Sequence changes in a nanobody modelled against a DUF222 domain-containing protein from Gordonia

An aspartate on a helix, set beside a patch of leucine and isoleucine side chains, is the most distinctive residue of the site considered here. It belongs to a DUF222 domain-containing protein from Gordonia, and the binder is a single-domain antibody (nanobody). The effects of the changes were inferred from how favourably a structure prediction model judged each interface; structures and outcomes alike were computed, not measured. Whether any of these designs binds is unknown.

Target sequence: MTNVELPDNPLDLVRLQDEVAQKLAAVSLAGLSDRELLVASEVNERSNRRGVGVDARLFAEVSQRGAYRLAGSQMPGKYLEGQLRLSARARKQRTDAALSLSSLVAFSGEPLEPILPATATAVADGDLSLDHVAEIVDVIDAIP
Starting nanobody sequence: EVQLVESGGGLVQAGGSLRLSCVASGITVSDSWLAWYRQPPGNERDWVATIYRGGTRYADSVKGRFTVSRDNAKNTLYLQMNSLEPEDTATYYCWDWDEDIWGQGTLVTVSS

Predicted complex (target, then binder):
Amino acid sequence: MTNVELPDNPLDLVRLQDEVAQKLAAVSLAGLSDRELLVASEVNERSNRRGVGVDARLFAEVSQRGAYRLAGSQMPGKYLEGQLRLSARARKQRTDAALSLSSLVAFSGEPLEPILPATATAVADGDLSLDHVAEIVDVIDAIP
Amino acid sequence: EVQLVESGGGLVQAGGSLRLSCVASGITVSDSWLAWYRQPPGNERDWVATIYRGGTRYADSVKGRFTVSRDNAKNTLYLQMNSLEPEDTATYYCWDWDEDIWGQGTLVTVSS
């Protein structure tokens, strides 16, 4: 833990995260005590919740730069469904999270505050799942 | 194909109110990340407010006085401006983040 030196490059970080996940998927859990197993479950859940924020930032950048066109998609949502193979429901949830939680860049090049800044902080801290974010967005959207 | 048309600007006394409209075509207001900007005479465009999925944010200078709303059936975004001050004098624009499209603007003049 304290001896791991992480790269600064974001693509290297995402690839390292994937390598760790591949290793974790392959290791035996049999050596964990019941207490350790519960800790592993809780830490993994928080890690997945932080990933909601990472996904939101990535898709916001893909959308803003038009990078989805390089993948052959005509619209950002088609990139999520076609290239990332998300269901229509997952696409909506990921789009709502990206556009509600991210600091989008204005025409002038200045970053704007997230629409839901408290939710964005909670996601970054690993406190909210994508389902929690989707519910918050839906509740706010329903207010006249 | 995508078009935003602002209206509702005019001359108003300090302390007064105006409601601006932004009628959209080619995009759906309920699914769009939209913003109001304003450009005071001789200055750059300043961010005023944003809306996405009913969530709203406001610049500190307008918080508590301006309210963004929408009418999804009319595909229209509104800016309700109350307690207007002379420094609110500007051309007001609506902006669609996804398409990077601006309206033509509507002029608001606040006299003292």

Both chains are numbered sequentially as shown, not by an antibody scheme. The distinctive residue is the target's Asp96. In the starting model it met two residues of the binder's second loop (CDR2): Tyr52, through a hydrogen bond, and Arg53, through a salt bridge. Beside it, the target's Leu99, Leu104, Leu112 and Ile115 formed a greasy surface covered by the binder's Trp33, from CDR1, and partly by Trp97, from CDR3. Binder Arg57 paired with target Glu113, and the framework residue Arg70 with target Asp141. Binder Trp95 and Trp102 lay against target Ala106 and Phe107. Each design below carried its changes on the current lead, which at first was the starting nanobody.

The first design placed glutamine in place of Asp98, in CDR3. It is predicted to be beneficial, and it became the current lead. Asp98 had made no steady contact with the target, whereas Gln98 lightly touched target Tyr68. Glutamine is neutral and longer than aspartate, so the gain may reflect removal of a negative charge that had no partner.

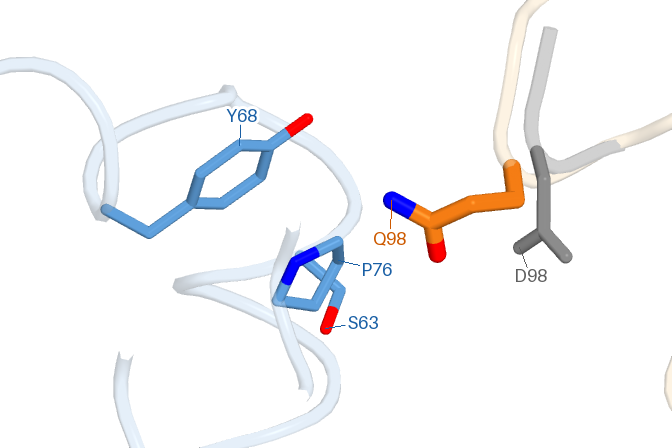
Close-up of glutamine in place of Asp98, with target Ser63, Tyr68 and Pro76; the old side chain is gray, the new one orange and the target's residues blue. In every panel, a dashed line is a polar contact in that particular model; the text counts only contacts that most of the models share.

Next came isoleucine in place of Thr50, at the start of CDR2. This change is predicted to be strongly deleterious, and the current lead was kept. Thr50 had packed against target Ile115; with Ile50 the model no longer placed the binder confidently, so no new contacts can be read. Isoleucine is larger and lacks the hydroxyl, and either difference may have been unwelcome.

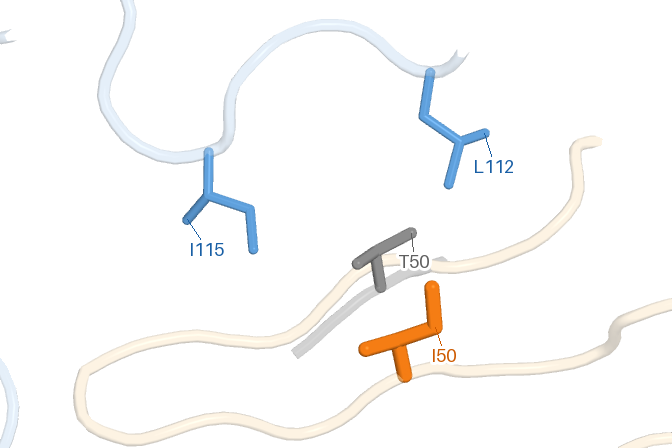
Close-up of isoleucine in place of Thr50, with target Leu112 and Ile115.

Tyrosine was then tried in place of Gln98. The change is predicted to destabilize the complex, and glutamine stayed in the lead. The new ring packed against target Met75 and Pro76, where Gln98 had only brushed Tyr68. More contact therefore did not bring a better prediction; perhaps the bulky ring suited this edge less well than a slimmer polar chain.

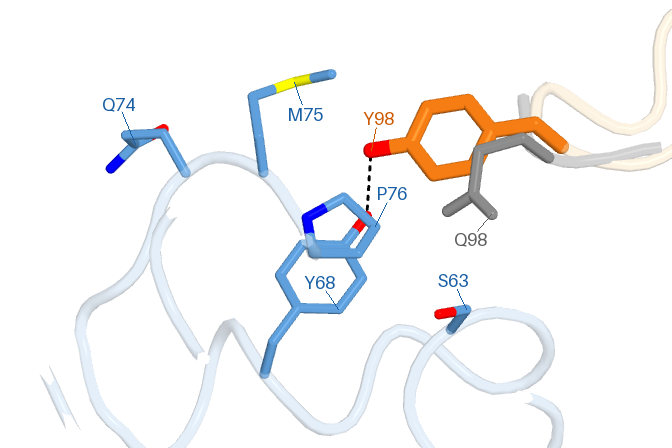
Close-up of tyrosine in place of Gln98, with target Ser63, Tyr68, Gln74, Met75 and Pro76.

Another design put tryptophan in place of Tyr52, in CDR2. It is predicted to be strongly deleterious and was not carried forward. Tyr52 had hydrogen-bonded to target Asp96 and packed on Asp96 and Leu99. No reliable placement emerged with Trp52, whose larger ring system may have been hard to fit in the same space.

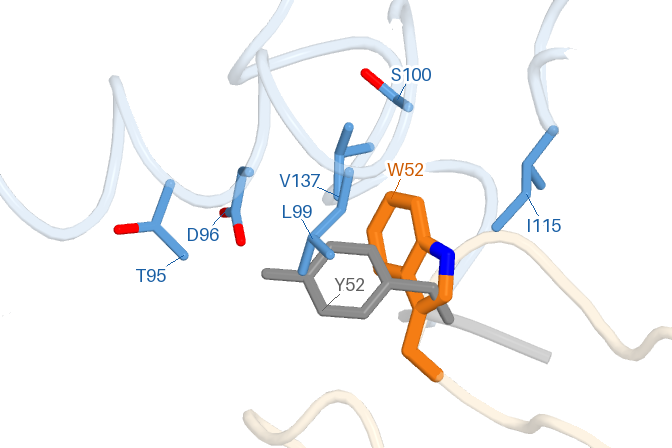
Close-up of tryptophan in place of Tyr52, with target Thr95, Asp96, Leu99, Ser100, Ile115 and Val137.

At the same position, phenylalanine in place of Tyr52 is likewise predicted to destabilize the complex severely, and the lead was unchanged. Phenylalanine keeps the ring but has no hydroxyl, so it cannot make the side-chain hydrogen bond to target Asp96. With the rest of the lead as it stood, that loss may have mattered, although the model again gave no trustworthy arrangement to inspect.

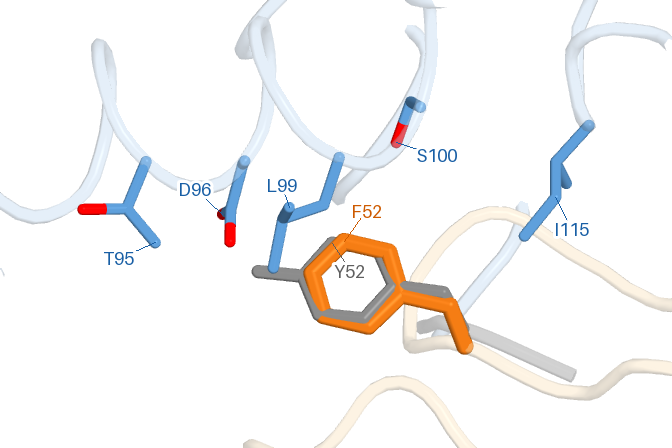
Close-up of phenylalanine in place of Tyr52, with target Thr95, Asp96, Leu99, Ser100 and Ile115.

Three CDR2 changes were then combined: proline in place of Ile51, lysine in place of Arg53 and serine in place of Arg57. Together they are predicted to be strongly deleterious, and none was retained. Ile51 had touched target Ile115 only lightly, Arg53 had bridged to Asp96, and Arg57 had paired with Glu113. Serine cannot replace that last charge, and proline restricts the backbone, but the binder's position became uncertain and the three effects cannot be separated.

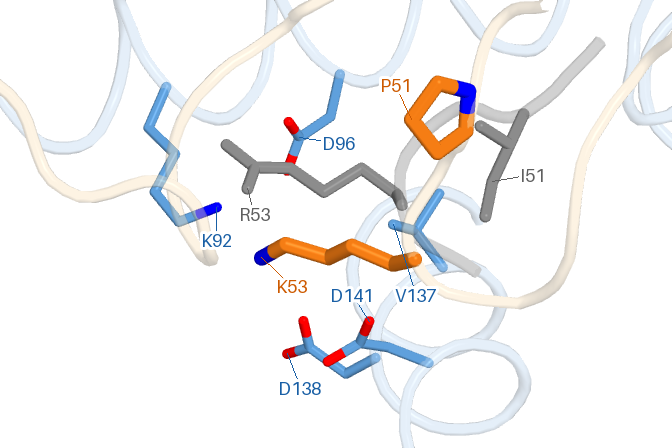
Close-up of lysine in place of Arg53 and proline in place of Ile51, with target Lys92, Asp96, Val137, Asp138 and Asp141.

A further triple design carried glutamine in place of Arg53, asparagine in place of Arg57 and phenylalanine in place of Trp97. It too is predicted to be strongly deleterious, and the lead stood. Two positive charges facing target acids were removed, along with the tryptophan that had packed on Ser63, Gln64, Leu99 and Leu104 and hydrogen-bonded to Gln64. Any of these losses could have contributed; the combination alone does not say which.

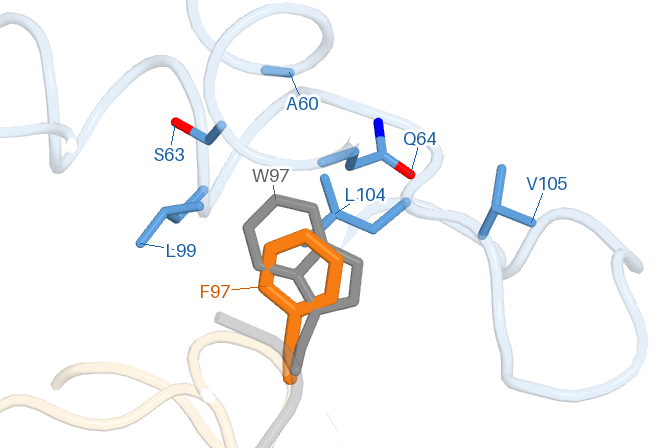
Close-up of phenylalanine in place of Trp97, with target Ala60, Ser63, Gln64, Leu99, Leu104 and Val105.

One of those changes was next tested alone: glutamine in place of Arg53. By itself it is predicted to be strongly deleterious, and arginine was kept. Arg53 had made a salt bridge with target Asp96 and packed on Val137 and Asp141, despite lying near the like-charged Lys92. Glutamine is polar but uncharged, so loss of the attraction to nearby acids is a likely reason, though the new contacts could not be resolved.

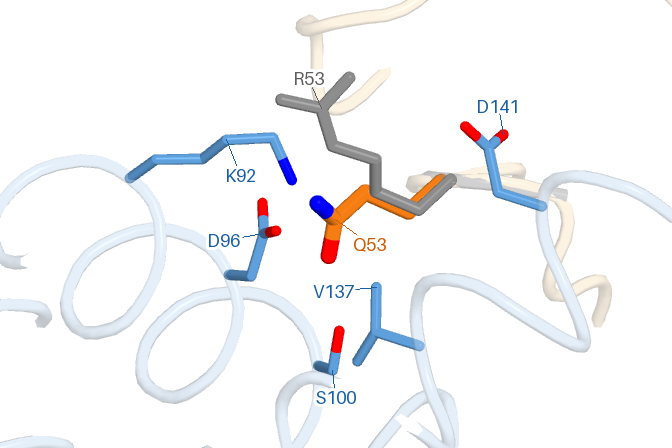
Close-up of glutamine in place of Arg53, laid onto the earlier design's pose, with target Lys92, Asp96, Ser100, Val137 and Asp141.

Methionine in place of Glu99, in CDR3, is predicted to be neutral, and the current lead was left as it was. Glu99 had only grazed target Met75, and Met99 made no steady contact. With so little at stake on either side, a small effect is unsurprising.

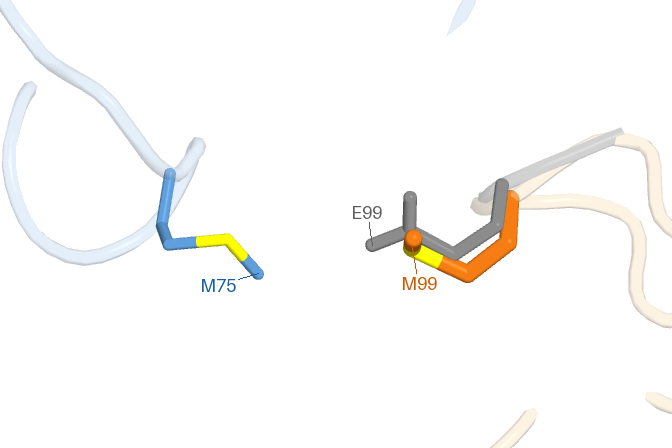
Close-up of methionine in place of Glu99, with target Met75.

The following design joined phenylalanine in place of Trp33, lysine in place of Arg57 and phenylalanine in place of Trp97. It is predicted to be deleterious, and was set aside. Much of the interface survived: both phenylalanines covered the same target residues as the tryptophans, and Lys57 kept the salt bridge with Glu113. What disappeared were the hydrogen bonds from Trp33 to the backbone of Leu99 and from Trp97 to Gln64. Phenylalanine's side chain cannot form such bonds, which may explain the decline, but the share of each change is unknown.

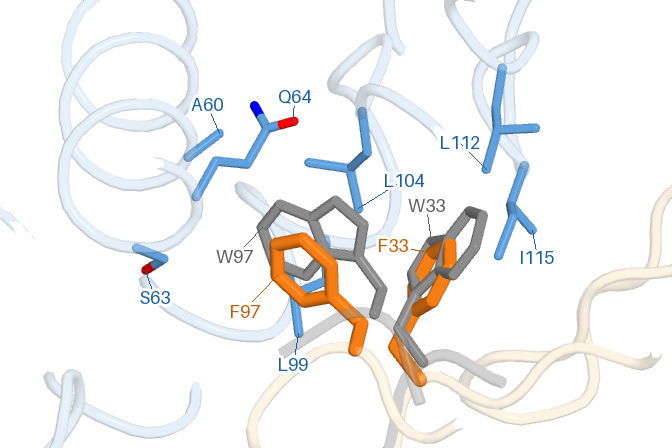
Close-up of phenylalanine in place of Trp97 and of Trp33, with target Ala60, Ser63, Gln64, Leu99, Leu104, Leu112 and Ile115.

Glycine in place of Thr50 is predicted to destabilize the complex, and threonine remained. Glycine has no side chain with which to pack on target Ile115, and that contact vanished. Arg53 gained a salt bridge with target Asp138, but this evidently did not compensate.

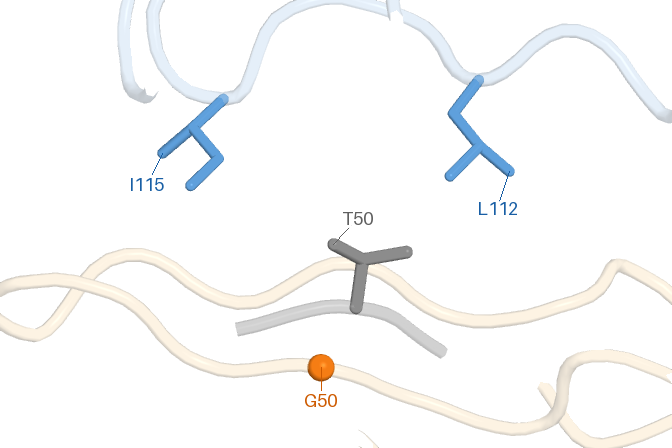
Close-up of glycine in place of Thr50, with target Leu112 and Ile115.

Threonine in place of Gly55, also in CDR2, is predicted to be strongly deleterious, so the lead did not change. Gly55 had lain lightly against target Ile115 and Ile140. After the change the model lost confidence in how the partners met; a likely reason is that there was little room for an added side chain.

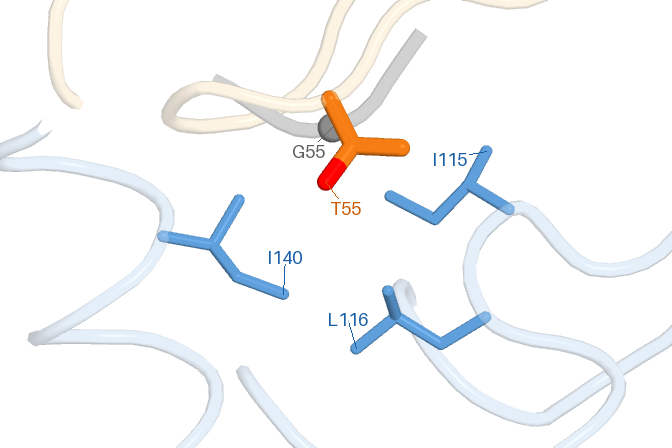
Close-up of threonine in place of Gly55, with target Ile115, Leu116 and Ile140.

Phenylalanine in place of Trp33, phenylalanine in place of Tyr52 and lysine in place of Arg53 were then introduced together. This combination is predicted to be beneficial, and it became the current lead. Phe33 kept the greasy contacts of Trp33 without its hydrogen bond. Phe52 gave up the bond to target Asp96 but packed on Asp96, Leu99, Ser100 and Ile115. Lys53 lost the salt bridge with Asp96 and lay against Val137, Ile140 and Asp141. Elsewhere, the backbone of Gly54 bonded to that of Ile140, and the side chain of Arg70 bonded to the backbone of Asp141 and Ile143. These new bonds may have offset the lost ones, but no single change can be credited. Phe52, unfavourable alone, was evidently tolerated in this setting.

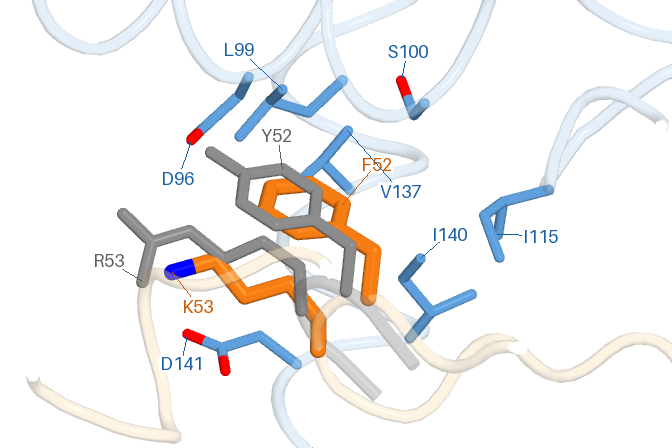
Close-up of lysine in place of Arg53 and phenylalanine in place of Tyr52, with target Asp96, Leu99, Ser100, Ile115, Val137, Ile140 and Asp141.

Valine in place of Ile51 is predicted to stabilize the complex further, and it was carried forward. Both side chains only skimmed target Ile115, so direct contact does not explain the gain. Around it, Thr50 now packed on Leu112 and Lys53 formed a salt bridge with Asp141, while Arg57 no longer packed on Glu113. The slightly smaller valine may have let its neighbours settle better.

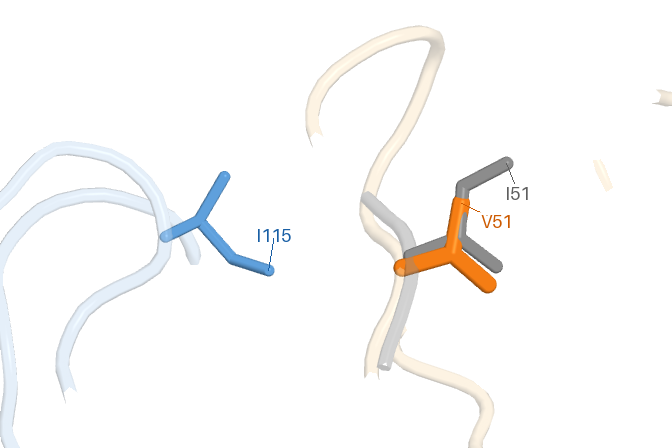
Close-up of valine in place of Ile51, with target Ile115.

Asparagine in place of Thr50 is predicted to be strongly deleterious, and the lead was retained. Asn50 only lightly met Leu112, Glu113 and Ile115. Trp47 gained packing on Leu112, but Trp95 lost its packing on Phe107, and the side chains of Trp97 and Gln98 lost hydrogen bonds to the backbone of Val105 and Ser63. The more polar amide may have suited this greasy spot poorly.

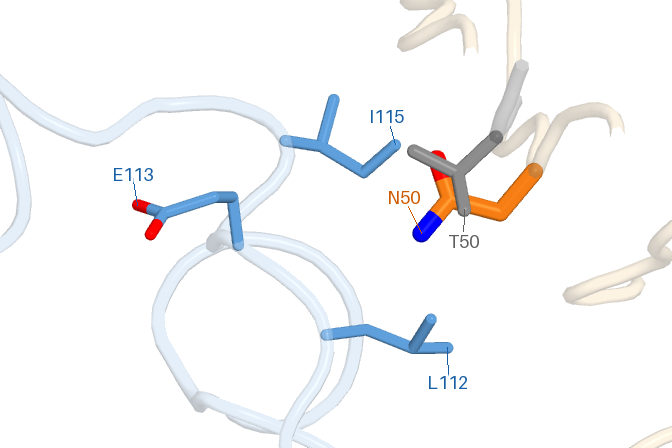
Close-up of asparagine in place of Thr50, with target Leu112, Glu113 and Ile115.

The last design combined methionine in place of Phe52, valine in place of Gly55 and asparagine in place of Gln98. It is predicted to be strongly deleterious, and the lead was not replaced. Methionine removed an aromatic ring, valine added bulk at a glycine, and asparagine shortened the side chain that had bonded to the backbone of Ser63. Each is a plausible cause, but with no dependable model of the new interface they cannot be told apart.

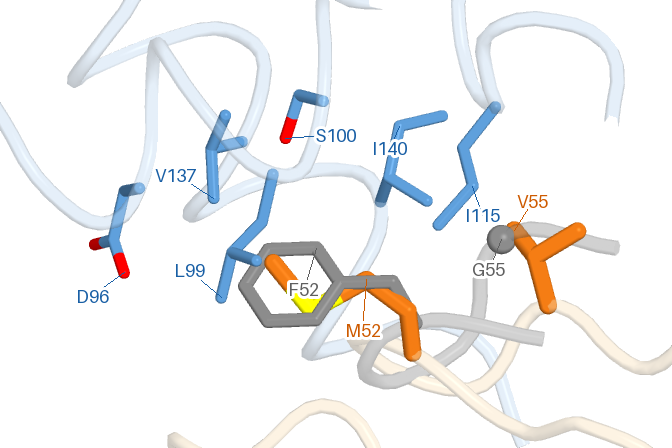
Close-up of methionine in place of Phe52 and valine in place of Gly55, with target Asp96, Leu99, Ser100, Ile115, Val137 and Ile140.

The overall best was therefore the design completed by valine at position 51. It also carried Phe33, Phe52, Lys53 and Gln98, and is predicted to be far better than the starting nanobody.

Final nanobody sequence: EVQLVESGGGLVQAGGSLRLSCVASGITVSDSFLAWYRQPPGNERDWVATVFKGGTRYADSVKGRFTVSRDNAKNTLYLQMNSLEPEDTATYYCWDWQEDIWGQGTLVTVSS

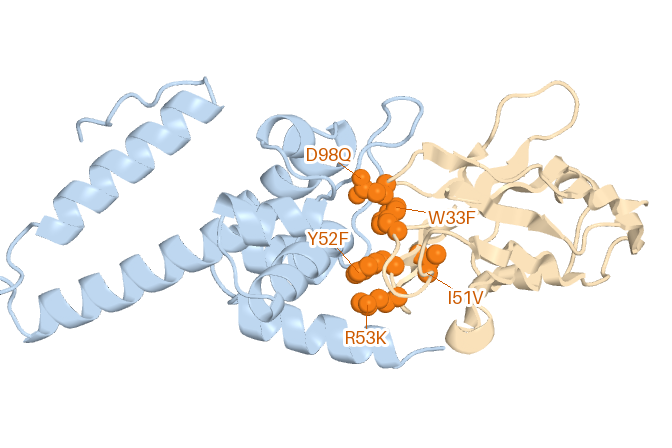
The whole final complex, with the target pale blue, the binder pale orange and the side chains that differ from the start shown as orange spheres.

Taken together, the predictions favor a binder that covers the target's greasy patch while keeping positive charge near its acids. At position 33 an aromatic side chain served, either tryptophan or phenylalanine, though the exchange was never tested alone. Position 52 also favored an aromatic ring, with the choice between tyrosine and phenylalanine depending on its surroundings. Position 53 called for a positive charge: neutral glutamine failed alone, while lysine worked in the final setting beside Asp141. Arg57, facing Glu113, is best kept positive, and Trp97 best kept as it is, but both were changed only in combinations, so this advice is tentative. Threonine was the best of the four residues tried at position 50, and valine was preferred at 51. Gly55 is best left without a side chain, and glutamine at 98 outperformed both aspartate and tyrosine. Position 99 appeared permissive. Trp95 and Trp102, against Phe107, and Arg70, at Asp141, were never varied; their contacts argue for keeping them. The main things to avoid are lost charge at 53, added bulk at 55, and the assumption that more contact always means a better prediction.